The surface this binder covers on HndB, a bacterial NADP-reducing hydrogenase subunit, has two main parts. Near the target's N-terminus, nonpolar Leu4, Leu9 and Ile12 sit beside positively charged Arg6 and Lys13 in the sequence. 

Target sequence: MAKLTREDLAKIKQDAVEAEKNWIKVGYSSCGIAAGAQEIFNVLREEARKHNADIEIKKCGCVGMCSAEPIVEVCVKGLPRVHYGKVDRETAVKIIEDHVCGKLLVNDHVMGIQG

Starting binder, a 93-residue minibinder: DPYATVPFYVELPNEDKIEELAKLFGFDFKKNPGKEVTVYELASKDGDYRIVLVFDNKEKDKAFLNARVKNVDSDEKEEKLYDIVLKIVEILQ

The second part includes the target's loop at Pro80 and its C-terminal stretch, from Gly102 to Gly115. All structures here are computed, and each change in binding reflects how a prediction model rates the interface, not a measurement. Every round mutates the running best binder.

Round 1: what does G34Q+E90D do to the starting design?

Prediction: it ranks far higher and becomes the running best. The binder's loop residue Gly34 only grazed target Asn107, whereas Gln34 hydrogen-bonds to target Asp108 and the backbone of His109 and Val110. The binder also shifts, bringing its first strand against target Gly102 and Lys103. Binder position 90 makes no lasting contact either way, so the glutamine is the likelier contributor, though it is not tested alone.

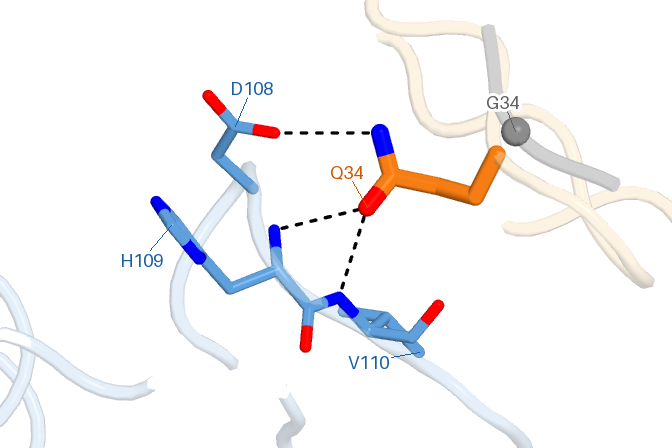
G34Q beside target Asp108, His109 and Val110, with the old residue gray, the new one orange and the target's residues blue. In every panel, a dashed line is a polar contact in that particular model; the text follows the consensus of the predictions, so the two can differ.

Round 2: how does V39I+V52I+Y82L fare?

Prediction: it ranks lower and is dropped. Both strand isoleucines touch more of the target around Asn107. On the binder's second helix, Leu82 keeps the tyrosine's contacts with target Leu9 and Ala10 and adds Arg6. However, binder Arg68 loses its salt bridge to target Asp98, so the extra packing may come at a cost elsewhere.

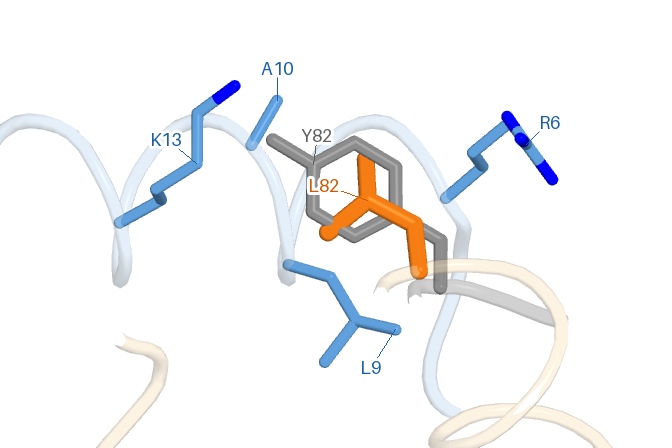
Y82L with target Arg6, Leu9, Ala10 and Lys13.

Round 3: what about K35R+F64E+Y82H?

Prediction: it is far inferior by the score, and the binder cannot be placed reliably. Binder Phe64, on the fifth strand, had rested on target Pro80, Leu105 and Ile113, a greasy patch that probably suits a charge poorly. The changes to the binder's peripheral Lys35 and helical Tyr82 may contribute too.

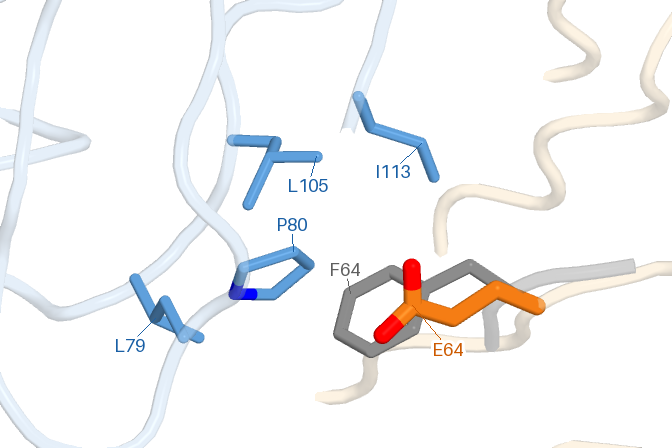
F64E with target Leu79, Pro80, Leu105 and Ile113.

Round 4: where does Y9S+E79D land?

Prediction: it ranks far worse. On the binder's first strand, Tyr9 covered target Pro80, Ile113 and Gly115, while serine scarcely reaches Gly115. Binder Asp79 preserves the glutamate's salt bridge and backbone hydrogen bond to target Arg6, which points to the missing ring as the likelier cause.

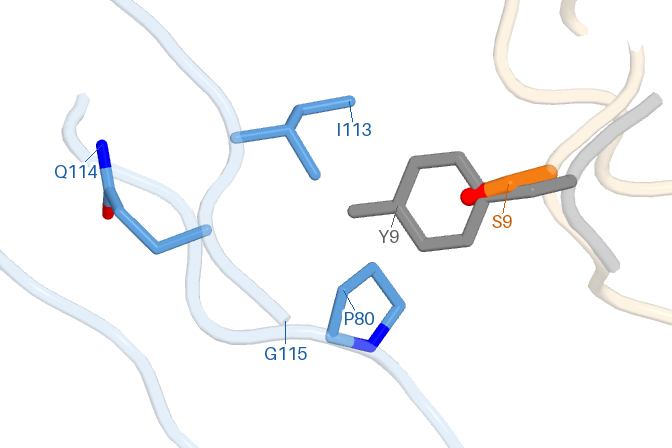
Y9S near target Pro80, Ile113 and Gly115.

Round 5: what follows from K58E+N66S+Y82E?

Prediction: it ranks far lower, with no trustworthy bound arrangement. The binder's Lys58 had no stable contact, and its Asn66 hydrogen-bonded to the backbone of target Lys103 and Leu105. Y82E puts a charge where a ring lay on target Leu9 and Ala10, a plausible penalty that this round cannot isolate.

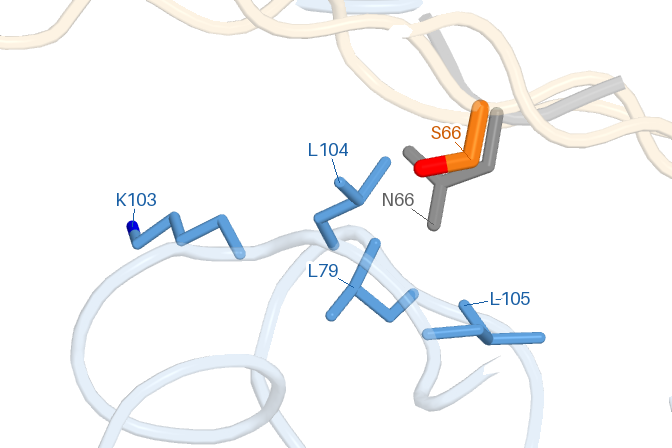
N66S alongside target Lys103, Leu104 and Leu105.

Round 6: how does Y9W+V39S compare?

Prediction: it is expected to bind more tightly, and both mutations carry forward. Binder Trp9 lays a larger ring on target Pro80, Ile113 and Gly115. On the third strand, binder Ser39 replaces valine's packing with hydrogen bonds to the side chain and backbone of target Asn107. Either match could help, even though binder Gln34 loses its bond to target Asp108.

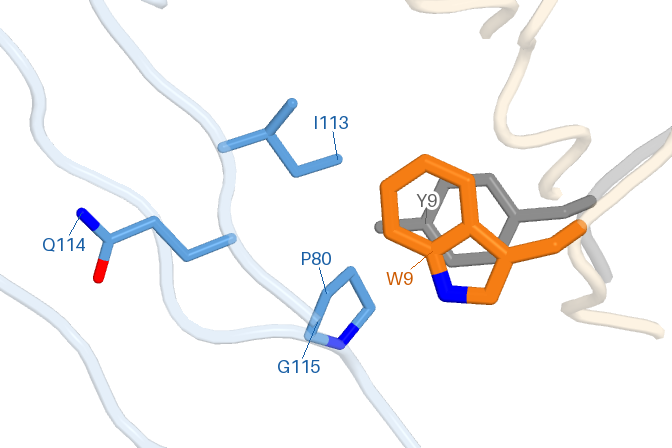
Y9W near target Pro80, Ile113 and Gly115.

Round 7: what happens with V6I+P7F?

Prediction: it is far inferior by the score. In the binder's first strand, Ile6 meets target Leu9 and Ile12 just as valine did. Binder Phe7 adds target Gly78 and Lys103 to proline's partners, Ala16 and Leu79. Hydrogen bonds to target Gly102 and Arg6 disappear elsewhere, so the added bulk may disturb how the binder sits.

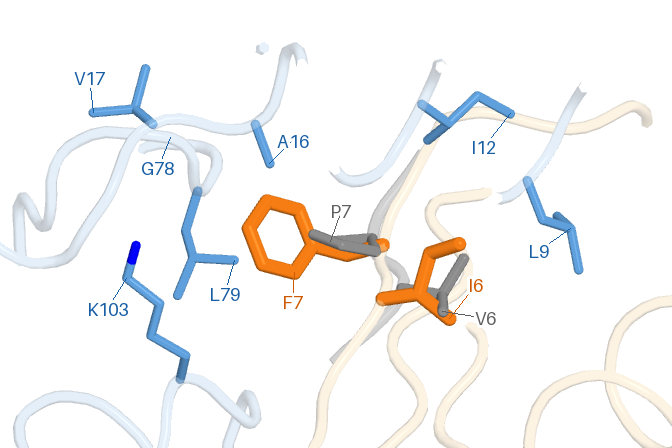
V6I+P7F among target Leu9, Ile12, Ala16, Leu79 and Lys103.

Round 8: what does T5P+E36D+N66S bring?

Prediction: it ranks higher and takes over as the running best. Binder Pro5 gives up threonine's hydrogen bond to target Lys103 but gains packing against Ala16 and Val17, plausibly good partners for its nonpolar ring. Binder position 36 still only brushes target Met111. Binder Ser66 retains contact with target Leu104 and the bond to Leu105's backbone, losing the one to Lys103. Its presence here suggests that N66S alone does not explain round 5.

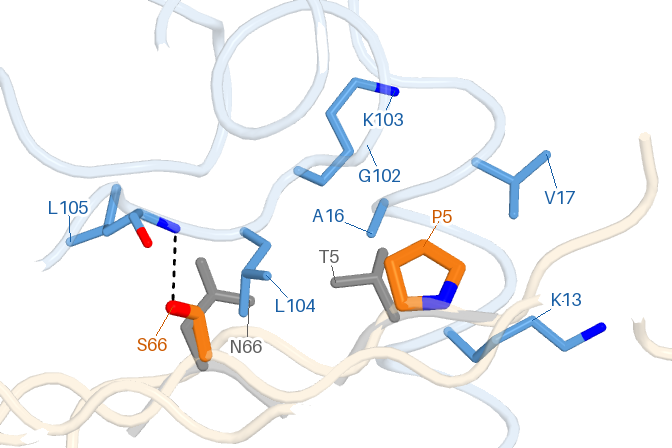
T5P+N66S with target Ala16, Val17, Lys103, Leu104 and Leu105.

Round 9: how about F64K+E78D?

Prediction: it ranks far worse, and its placement is uncertain. Binder Phe64 had nestled against target Leu79, Pro80, Leu105 and Ile113, and together with round 3 this suggests that the patch disfavors either charge. Shortening the binder's helical Glu78 could also strain its salt bridge to target Lys13.

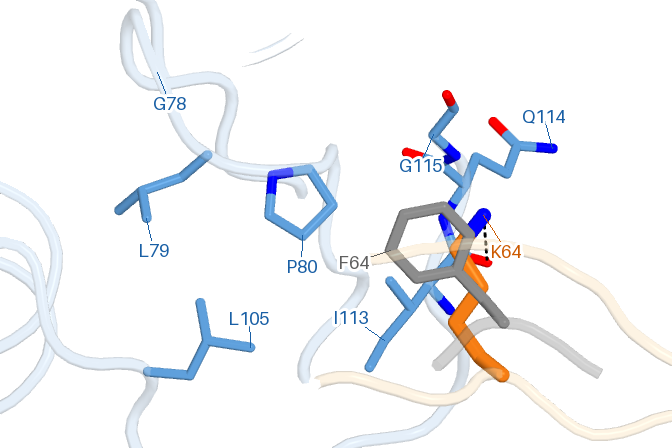
F64K with target Leu79, Pro80, Leu105 and Ile113.

Round 10: what is the effect of V52L+V54F?

Prediction: modelled binding is far weaker. On the binder's fourth strand, Leu52 keeps target Leu104 but loses Leu105 and Asn107. Binder Phe54 leaves target Ile113 for Leu79, Pro80 and Leu105, the patch that binder Phe64 occupies in the running best. The whole binder shifts, perhaps because of crowding.

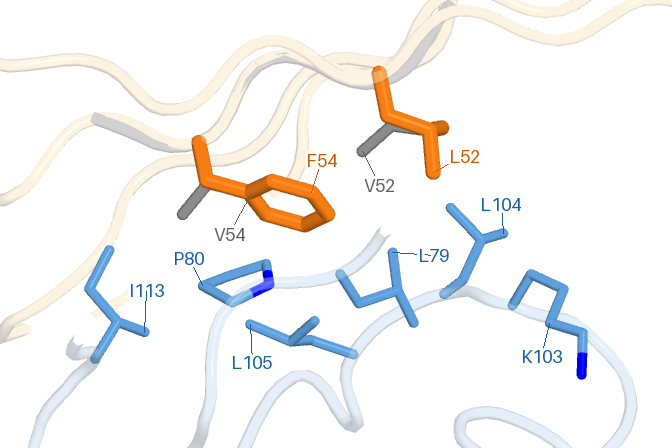
V52L+V54F near target Leu79, Pro80, Leu104, Leu105 and Ile113.

Round 11: where does V37M+S66F stand?

Prediction: it ranks far lower, without a dependable complex. The binder's third-strand Val37 had fitted along target Val110 through Ile113, and its Ser66 had bonded to target backbone. Both replacements are bigger, and phenylalanine has no hydroxyl, so a poor fit is plausible.

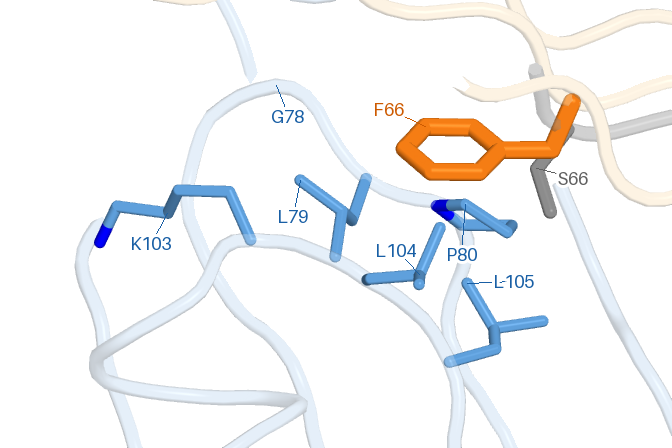
S66F beside target Leu79, Pro80, Leu104 and Leu105.

Round 12: what comes of W9K+K62L+R68L?

Prediction: it is far inferior by the score, and no binding position is convincing. The binder loses its Trp9 ring, along with the fifth-strand Arg68 charge that paired with target Asp98. Either loss could matter, while binder Lys62 had no persistent contact to lose.

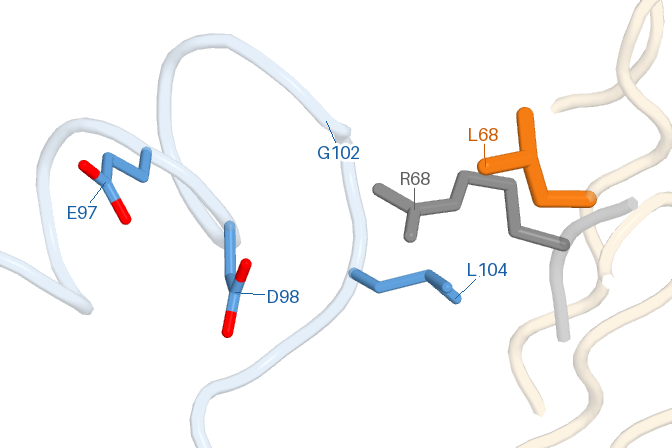
R68L with target Glu97, Asp98, Gly102 and Leu104.

Round 13: how does Y3F+S66D+L86M do?

Prediction: it ranks far worse, leaving no reliable structure to explain why. Binder Tyr3 had hydrogen-bonded to the backbone of target Cys101, which a phenylalanine side chain cannot do. Binder Asp66 would bring a charge beside target Leu104, and Met86 replaces a helical leucine that lay against target Leu4, Thr5 and Leu9.

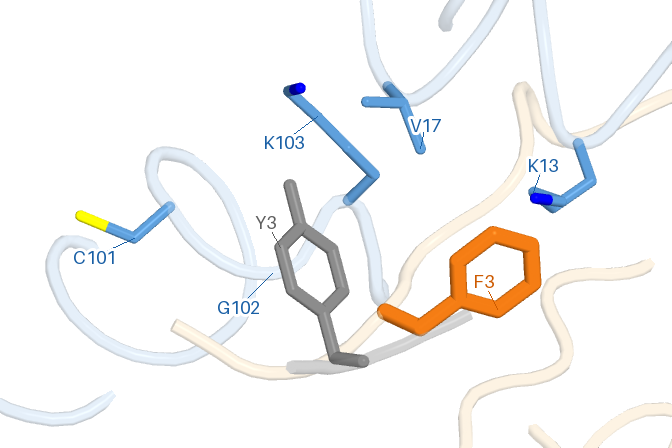
Y3F near target Cys101, Gly102 and Lys103.

Round 14: what about F64N+S66Q+Y82F?

Prediction: it ranks far lower, and the binder's position is unresolved. F64N again strips the ring from the target's Pro80 patch, a likely cost. Yet S66Q also lengthens a side chain close to target Leu105, and Y82F removes a hydroxyl from the ring on target Leu9, so blame cannot be assigned.

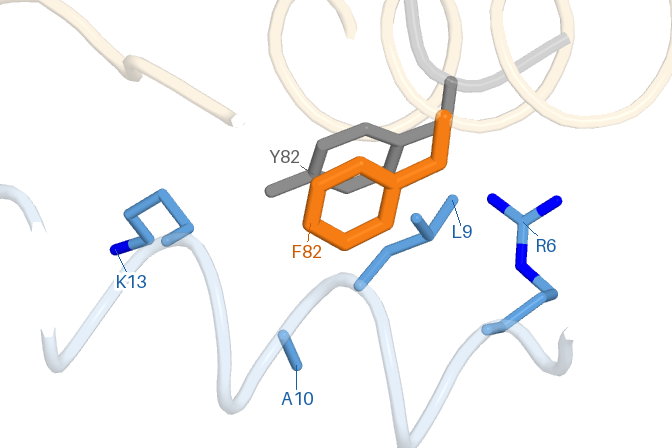
Y82F with target Arg6, Leu9, Ala10 and Lys13.

Round 15: what does W9F+E41W yield?

Prediction: computed binding is far weaker, with no credible placement. The binder's ring over target Pro80 and Ile113 shrinks, while its third-strand Glu41, which touched target Asn107, becomes bulky. Since tyrosine served earlier at binder position 9, crowding from E41W is a reasonable but unproven suspect.

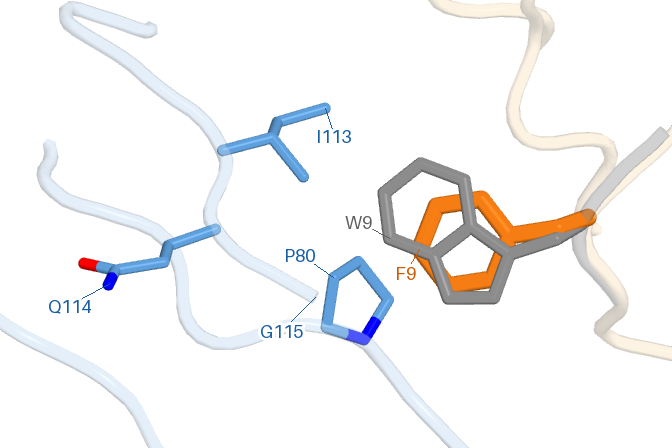
W9F near target Pro80, Ile113 and Gly115.

Round 16: how does P7H+D36K turn out?

Prediction: it ranks far worse. Binder His7 gains a hydrogen bond to the backbone of target Gly78 but loses Ala16, while binder Lys36 remains at the fringe of target Met111. The binder's Pro5 also leaves target Ala16, and its Tyr3 loses the bond to target Cys101. As in round 7, replacing binder Pro7 may unsettle the first strand.

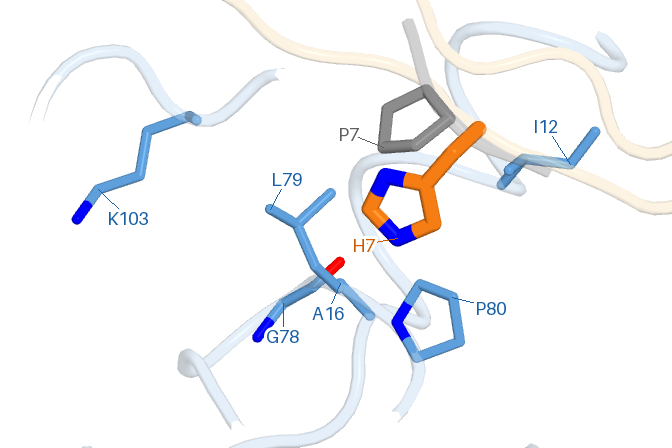
P7H among target Ala16, Gly78 and Leu79.

The best design overall comes from round 8. It carries T5P+Y9W+G34Q+E36D+V39S+N66S+E90D, ranks far higher than the start and has a confidently predicted interface.

Final sequence: DPYAPVPFWVELPNEDKIEELAKLFGFDFKKNPQKDVTSYELASKDGDYRIVLVFDNKEKDKAFLSARVKNVDSDEKEEKLYDIVLKIVDILQ

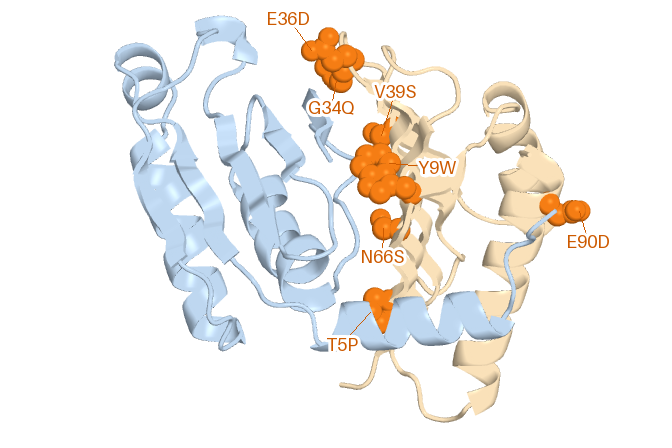
The final complex, with the target pale blue, the binder pale orange and the side chains changed from the start as orange spheres.

For this target, the predictions favor nonpolar packing edged with polar contacts, although no mutation is tested alone. Aromatic rings at binder positions 9 and 64 cover the target's Pro80 and Ile113, and binder prolines 5 and 7 meet target Ala16. The binder's Val6, Phe8, Tyr82 and Leu86 gather around target Leu9.

On the polar side, the predictions favor small hydrogen-bonding residues at binder positions 39 and 66, facing target Asn107 and the Leu105 backbone, and a tyrosine at binder position 3. The binder's Arg50 and Arg68 pair with target Asp98, and its Glu78 and Asp83 with target Lys13 and Arg6. Binder Gln34 arrives with a large gain, though its early bonds do not persist in the final model.

The changes to avoid, by these predictions, are charged or small polar residues in place of the rings at binder positions 9 and 64, replacements for binder Pro7 or Tyr82, and extra bulk at binder positions 37, 41, 52, 54 and 66.